# Mutating a nanobody against the transcriptional activator HxlR

The target was the HTH-type transcriptional activator HxlR from Myroides.

Target sequence: MGIKDSMSILSGKWKLHILGTLLLHDKLRFMELQRALGDISAKVLSKELRDLELNQLIYRTEIDGAVVAVEYEISPFGITLTPVIQSLANWGNTYRQEIIQQMEKNKGLKTK

Starting nanobody, numbered sequentially along the chain: QVQLQESGGGLVQAGGSLRLSCAASGSTLSIIAIGWYRQAPGKEREFVAGIFLLRGIKYADSVKGRFTISRDNDTVYLQMNSLKPEDTAVYYCAAARRLDRDNNPLWVYWGQGTQVTVSS

Predicted starting complex, target first:
């Protein structure tokens, strides 16, 4: 599967962030996941979770009882994305440090 | 299941250097944090350095600038420079597969430890 196929499955602002969160936290309910992600709306989160489930990257488990409870977890196939997610995080951190360094250089020679 | 095995400990004079290795095996793709703790006799085990999935590298203040943690596949290294007698301890490799609800790693996997002794 090439870059085109990867992007068709993983594209968007949130899918990799959702996968990283579930990788770190085992199982989460919808509201727990929404709080961990921050600015995501319930409508957007619901759509992203449906897409990830259809692509077999996460499992959605209903717990039968008096009130239906739904938990989400990364699937074994989804876990194979760990090196990809880590590489993106590493590059993002490198990029942020480069920007900070450029800002420091622009301000660092304020002599009197 | 994750197994951790440390190596590289030993005796060194103050100002010297050592490099510790931690070989991880088993379900290593599931590791979300891996690093080093140390315990001096009669003291509590303390964090030294760690590599955290999506969160980067962290060091204890007492070792910043002297110790460097790095990773090559399933082996984690701790380069310890400018060693002091206070660094004398058993060094443990530790790993976590998940965070708790407070975002702290659940350090469930531990190696058996390697002795580092720094003489004055």
């Amino acid at each position: 599967m090439g870059i085109k196929d990867s992007m068709s499955i993983l594209s968007g602002k949130w899918k990799l962030h959702i996968l990283g969160t579930l990788l770190l936290h085992d199982k989460l309910r919808f509201m727990e996941l929404q709080r961990a992600l921050g600015d995501i709306s319930a409508k957007v989160l619901s759509k992203e979770l449906r897409d990830l489930e259809l692509n077999q990257l996460i499992y959605r488990t209903e717990i039968d009882g008096a009130v239906v409870a739904v938990e989400y977890e990364i699937s074994p196939f989804g876990i194979t994305l760990t090196p990809v997610i880590q590489s993106l995080a590493n590059w993002g951190n490198t990029y942020r440090q480069e920007i900070i360094q450029q800002m420091e250089k622009n301000k660092g020679l304020k002599t009197k | 299941q994750v197994q951790l095995q440390e190596s590289g400990g030993g005796l060194v004079q103050a100002g010297g250097s050592l490099r510790l290795s931690c070989a991880a095996s088993g379900s290593t793709l599931s590791i979300i944090a891996i690093g080093w703790y140390r315990q001096a006799p009669g003291k509590e085990r303390e964090f030294v350095a760690g590599i955290f999935l999506l969160r980067g590298i962290k060091y204890a203040d007492s070792v910043k600038g002297r110790f460097t943690i790095s990773r090559d596949n399933d082996t984690v290294y701790l380069q310890m420079n400018s060693l002091k007698p206070e660094d004398t301890a058993v060094y443990y490799c530790a790993a976590a597969r998940r965070l708790d609800r407070d975002n702290n790693p659940l350090w469930v996997y531990w190696g058996q430890g390697t002795q580092v002794t720094v003489s004055s």

Every structure and every shift in binding described here was predicted by computation, and none was checked by experiment.

## Step 1: D100Y and N103G

Under D100Y and N103G, the binder's predicted affinity moved downward. Both positions lay in CDR3, where D100 had grazed target H25 and N103 had hydrogen-bonded to it. Glycine cannot supply a side-chain hydrogen bond, which may have mattered, but the variant could not be placed reliably. The starting design remained our template, the best design so far.

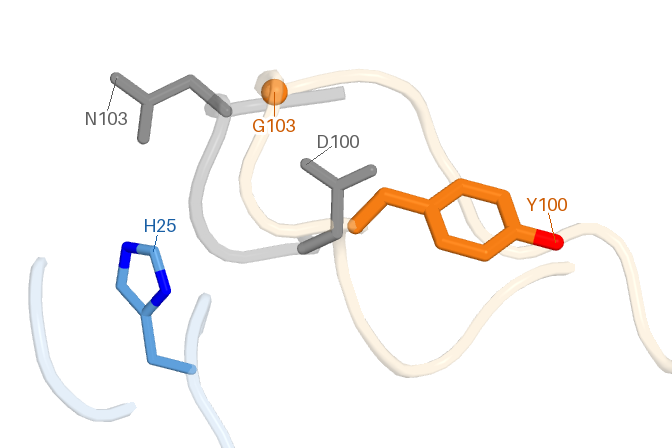
D100Y and N103G near target H25, with old side chains in gray, new ones in orange and target residues in blue. Only one of the repeated predictions is pictured each time, with dashes for its possible hydrogen bonds; the discussion ignores those that don't recur across predictions.

## Step 2: L29I and P105V

Against the target, the L29I/P105V variant was predicted to perform better than the template. In CDR1, L29 had rested against target P83, whereas isoleucine found no lasting partner. Position 105 in CDR3 made no stable contact before or after. The contacts did not explain the gain, but both mutations went forward.

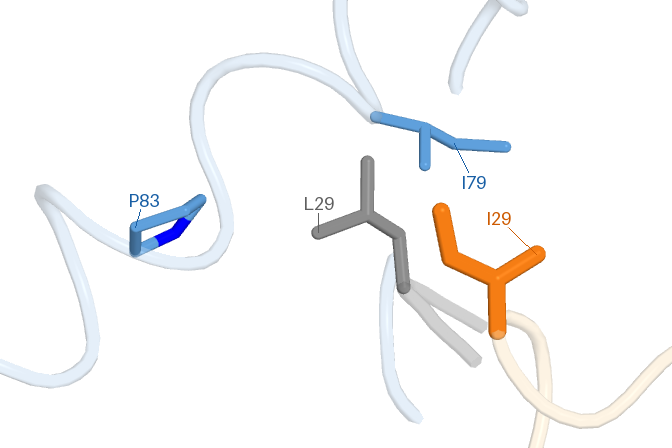
L29I beside target I79 and P83.

## Step 3: L99P and W107F

Engineered into the template, L99P and W107F sharply loosened predicted binding. In CDR3, L99 had leaned on target L24 and H25 and shared a backbone hydrogen bond with L24, while W107 had no regular partner. Proline restricts a loop's shape, but with no dependable model of the complex, we could blame neither mutation alone. Both were dropped.

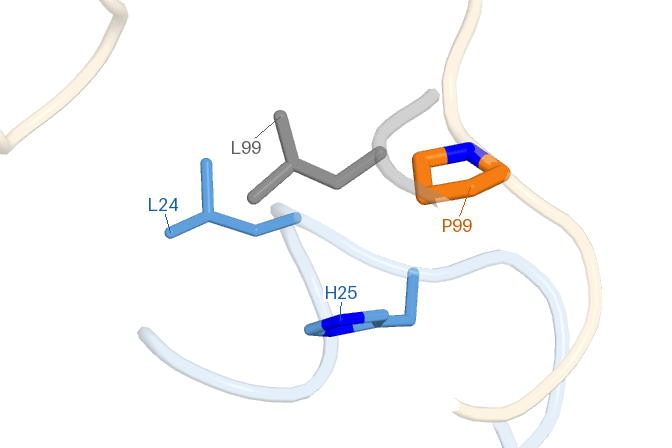
L99P beside target L24 and H25.

## Step 4: L99P and D100Y

With L99P and D100Y, the binder outperformed the template in the prediction. Position 99 traded its backbone hydrogen bond with target L24 for one with the backbone of D26. D100 had made a backbone hydrogen bond to target H25; the tyrosine instead lay against target K27 and E71 and hydrogen-bonded to E71.

The neighbors shifted too. Binder R98 gained contact with target L24, and binder R101 formed backbone hydrogen bonds with target H25 and K27. Meanwhile, binder L53 let go of target T82, and binder N103 lost its bond to H25.

Notice that each mutation had already appeared in a losing pair. Together, plausibly, the proline shaped the loop while the tyrosine supplied a broad ring and a hydroxyl for the glutamate. This became the template.

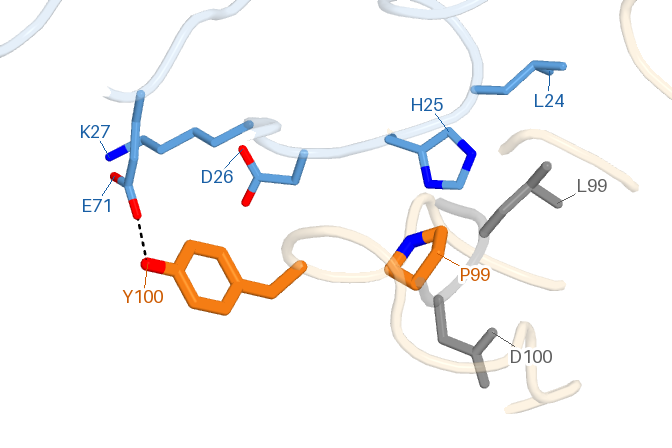
L99P and D100Y with target L24, H25, D26, K27 and E71.

## Step 5: R55S and Y100W

Under R55S and Y100W, predicted affinity for the target went down steeply. R55 in CDR2 had only brushed target L24 and N93, whereas binder Y100 had engaged target K27 and E71. Tryptophan is aromatic but bulkier and lacks the hydroxyl, a possible cause, though no trustworthy pose emerged. We kept the template.

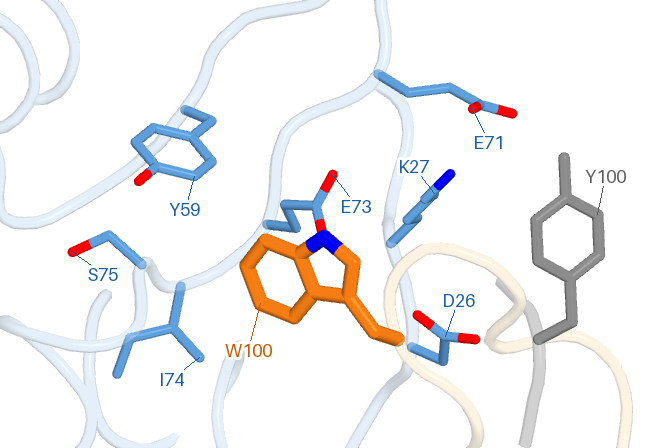
Y100W laid onto the earlier design's pose, near target D26, K27 and E71.

## Step 6: I29R, L54S and P99F

I29R, L54S and P99F left the nanobody a much weaker predicted binder. In the template, I29 had settled against target I79, and P99 bonded to the backbone of target D26. L54 in CDR2 nestled among target G20, L24, I85 and Q86, with a backbone hydrogen bond to Q86. Adding a charge, shrinking a hydrophobic side chain or freeing the loop could each have hurt. The position of the discarded variant was uncertain.

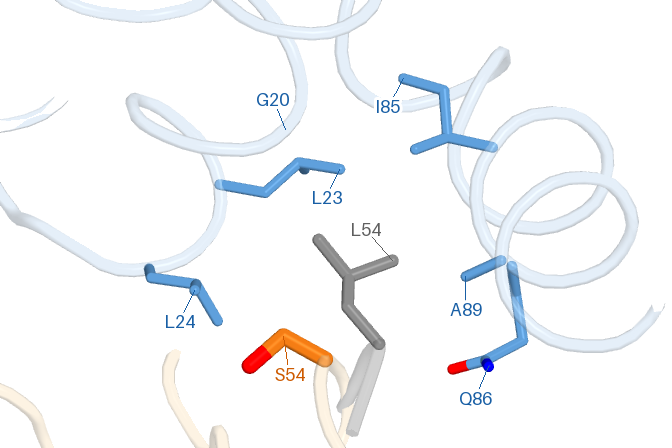
L54S laid onto the earlier design's pose, among target G20, L24, I85 and Q86.

## Step 7: L54N, R98L and Y100R

Under L54N, R98L and Y100R, computed affinity moved far downward. Asparagine brought a polar amide to the largely nonpolar site of binder L54. Leucine shortened binder R98, which had stretched along target L23 through D26, and arginine replaced the ring beside target K27 and E71. Without a credible pose we could not separate these effects, and the template stood.

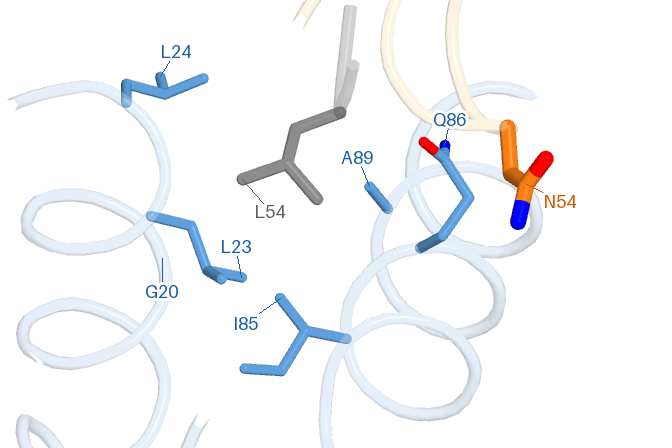
L54N laid onto the earlier design's pose, among target G20, L24, I85 and Q86.

## Step 8: R98T, Y100R and D102L

Against the target, the R98T/Y100R/D102L variant was predicted to perform far worse than the template. In CDR3, D102 had formed a salt bridge with target R35 while sitting against the like-charged E32. Leucine removed both the attraction and the repulsion. Losing the reach of binder R98 and the ring of Y100 may have mattered more, but the complex was not modelled convincingly. Nothing was retained.

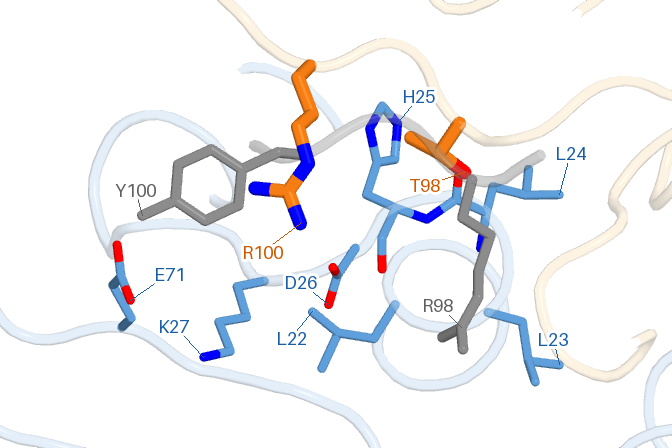
R98T and Y100R laid onto the earlier design's pose, near target L23 through K27 and E71.

## Step 9: L53H and L54V

Introduced into the template, L53H and L54V greatly loosened modelled binding. Both CDR2 leucines had touched target L24. Histidine is more polar and valine is shorter, so the pair probably covered this hydrophobic patch less well, although no reliable pose showed it. The leucines stayed.

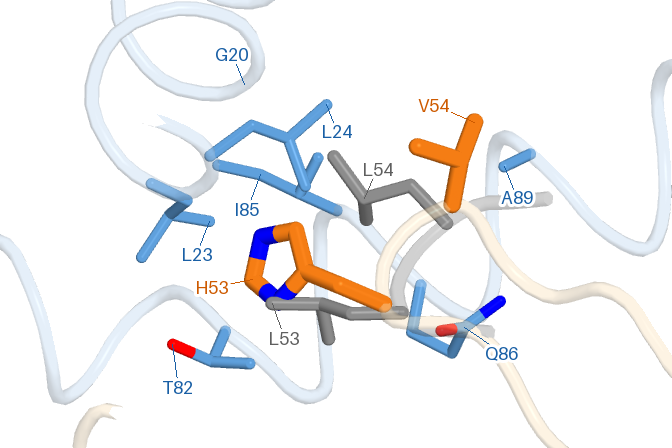
L53H and L54V laid onto the earlier design's pose, near target G20, L24, I85 and Q86.

## Step 10: I57T and L106R

With I57T and L106R, the binder underperformed the template in the prediction. Neither position 57 in CDR2 nor 106 in CDR3 made lasting contact with the target, before or after. Binder D102 lost its salt bridge to target R35, hinting at an indirect effect, but the cause was unclear. The pair was set aside.

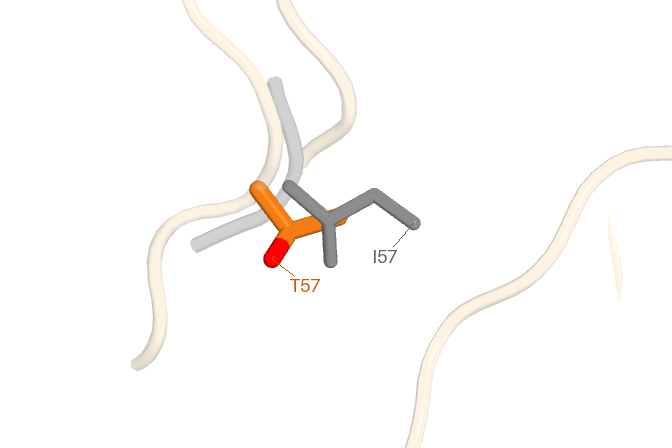
I57T, with no target residue close enough to be drawn.

## Step 11: I29L, Y100D and N104G

Under I29L, Y100D and N104G, predicted affinity went down sharply. Binder I29 had touched target I79, and N104 in CDR3 had no steady partner. Restoring aspartate at 100 removed the ring and could have put a negative charge near target E71. That remained an inference, since the variant could not be positioned with confidence. The template was unchanged.

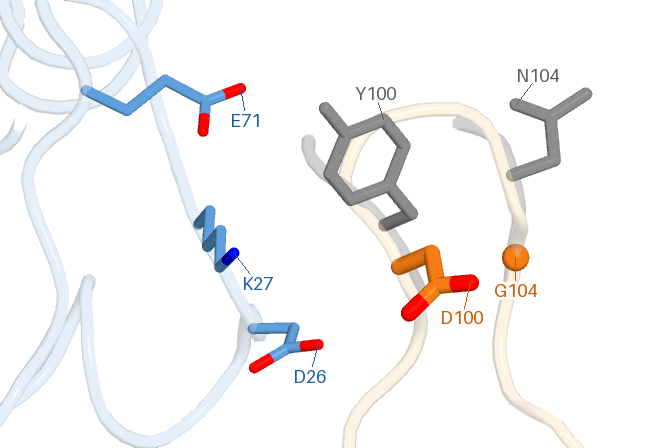
Y100D and N104G, with target D26, K27 and E71.

## Step 12: I29L, Y100L and N103G

I29L, Y100L and N103G left us with a far weaker predicted binder, which we dropped. Binder N103 no longer had a stable contact to lose. Leucine at 100 offered hydrophobic bulk but no hydrogen bond for target E71, so bulk alone was perhaps insufficient. However, the pose was unreliable, and I29L had also altered the side chain facing target I79.

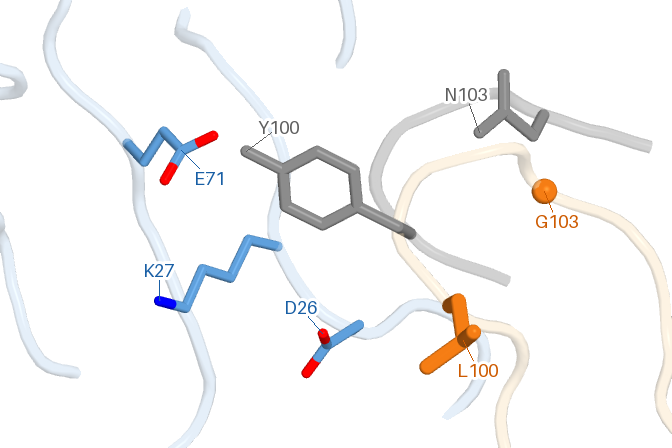
Y100L and N103G, with target D26, K27 and E71.

## Step 13: L53I and R98L

Under L53I and R98L, expected affinity moved a long way downward. L53I only changed the branching beside target L24. R98L removed both length and positive charge next to target L23 through D26, making it the likelier culprit, though no firm pose supported that reading. We kept neither.

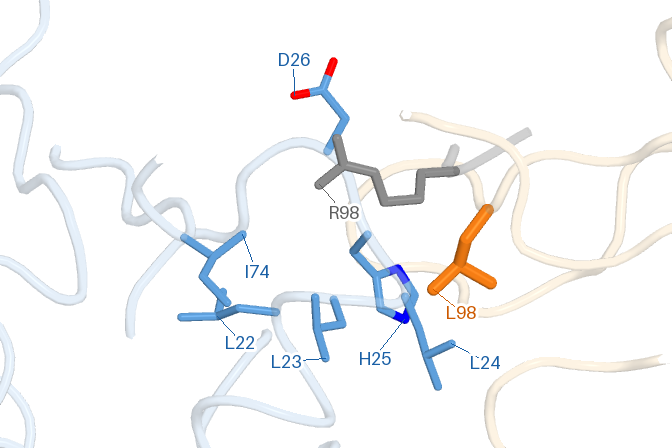
R98L laid onto the earlier design's pose, beside target L22 through D26.

## Step 14: I29T and R98H

Against the target, the I29T/R98H variant fared far worse than the template in the prediction. Threonine put a hydroxyl where binder I29 had met the nonpolar target I79. Histidine, shorter than arginine and mostly neutral, may have suited the stretch around target D26 poorly. The binder's placement was unresolved, and the template remained.

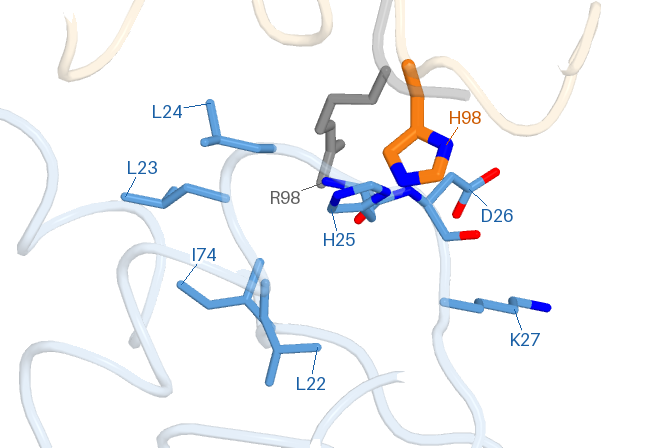
R98H laid onto the earlier design's pose, beside target L22 through K27.

## Step 15: I29N, F52Y and R98N

Built into the template, I29N, F52Y and R98N loosened predicted binding drastically. F52 in CDR2 had only skimmed target Q86. The asparagines replaced a hydrophobic contact with target I79 and arginine's long contact with target L23 through D26. Small polar side chains may have suited neither site, but no dependable pose emerged. All were discarded.

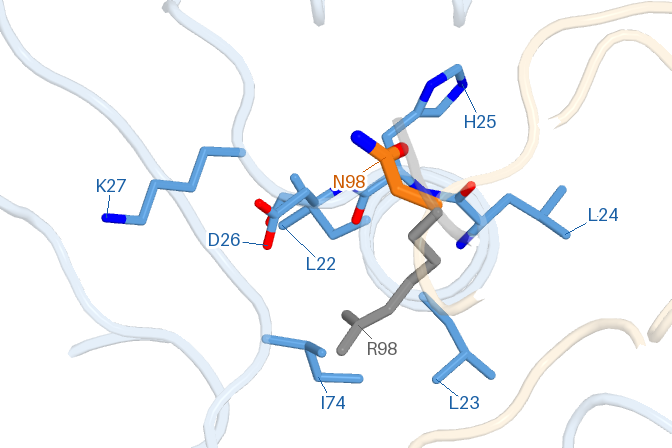
R98N beside target L22 through K27.

## Step 16: I57T, D102T and N103G

With I57T, D102T and N103G, the binder was predicted to outperform the template. Threonine at 102 still touched target E32, giving up the salt bridge with target R35 but escaping the repulsion from E32. That trade may have helped, although binder positions 57 and 103, without stable contacts, could have contributed indirectly. I57T and N103G had both appeared in losing variants; now all three went forward.

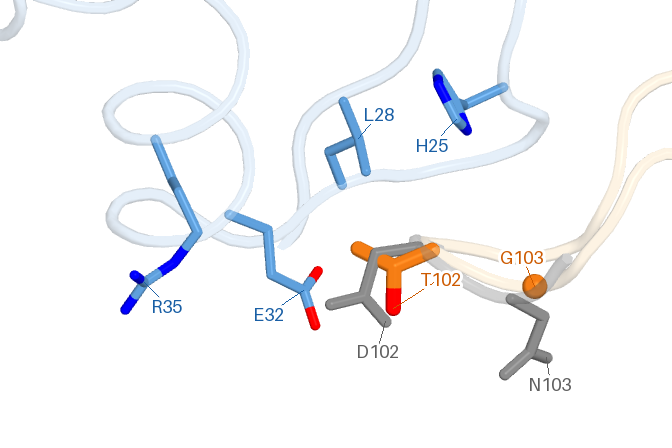
D102T and N103G, with target H25, L28, E32 and R35.

## Step 17: I32T and P99Y

Under I32T and P99Y, computed affinity went down markedly. I32 in CDR1 had rested on target L24, while binder P99 touched target H25 and bonded to the backbone of D26. Threonine reduced the hydrophobic surface, and tyrosine removed proline's constraint. Either might explain the large loss, since the pose was uncertain. The template stood.

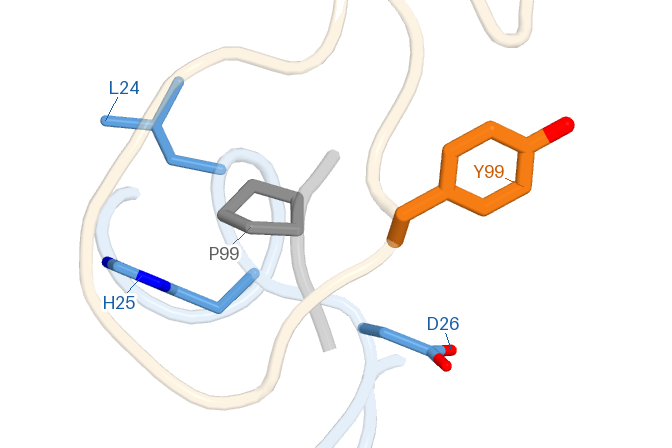
P99Y beside target L24, H25 and D26.

## Step 18: R55K, L106K and W107F

R55K, L106K and W107F left the nanobody a stronger predicted binder. Lysine at 55 kept the positive charge and, like arginine, only grazed target L24. Binder positions 106 and 107 still made no lasting contact, so the contacts offered no explanation. W107F, part of the losing pair in step 3, was carried forward with the other two.

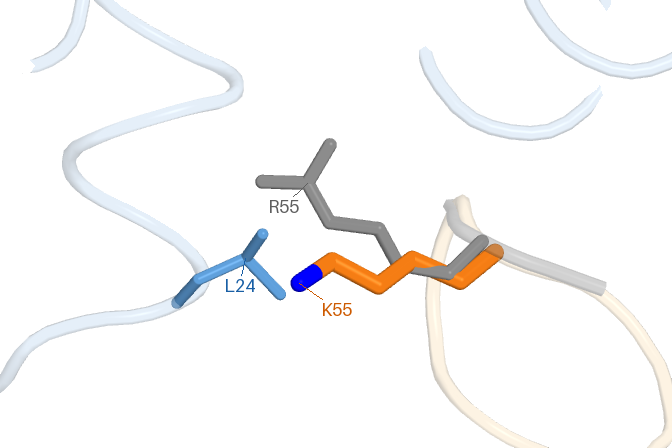
R55K beside target L24.

## The resulting design

The design from step 18 was the best overall: QVQLQESGGGLVQAGGSLRLSCAASGSTISIIAIGWYRQAPGKEREFVAGIFLLKGTKYADSVKGRFTISRDNDTVYLQMNSLKPEDTAVYYCAAARRPYRTGNVKFVYWGQGTQVTVSS

It carried L29I, R55K, I57T, L99P, D100Y, D102T, N103G, P105V, L106K and W107F. It was predicted to bind far better than the starting nanobody, with moderate confidence in the modelled interface.

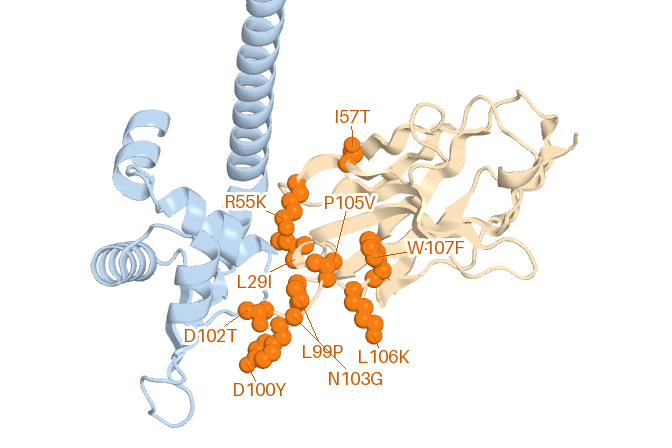
The whole final complex, with the target in pale blue, the binder in pale orange and side chains that differ from the start as orange spheres.

## What this target wants from a binder

The predictions favored hydrophobic side chains on the target's helices: binder I29 against target I79, L53 against target L24, and L54 among target G20, L24, I85 and Q86.

Along the adjoining target loop, they favored a long arginine at binder position 98, spanning target L23 through D26. They also favored proline at 99, bonded to the backbone of target D26, paired with tyrosine at 100, lying against target K27 and hydrogen-bonding to E71. Binder R101 made backbone hydrogen bonds to target H25 and K27 and a salt bridge with E32, despite the nearby positive charge of target R29. Beside E32, the best design carried a neutral threonine at 102.

The predictions argued against shortening binder R98, replacing P99 or Y100 once paired, or putting polar or smaller residues at 29, 53 and 54. Because every step combined mutations, these preferences remained inferences. Several mutations appeared in both losing and winning variants, so each is best judged alongside its companions.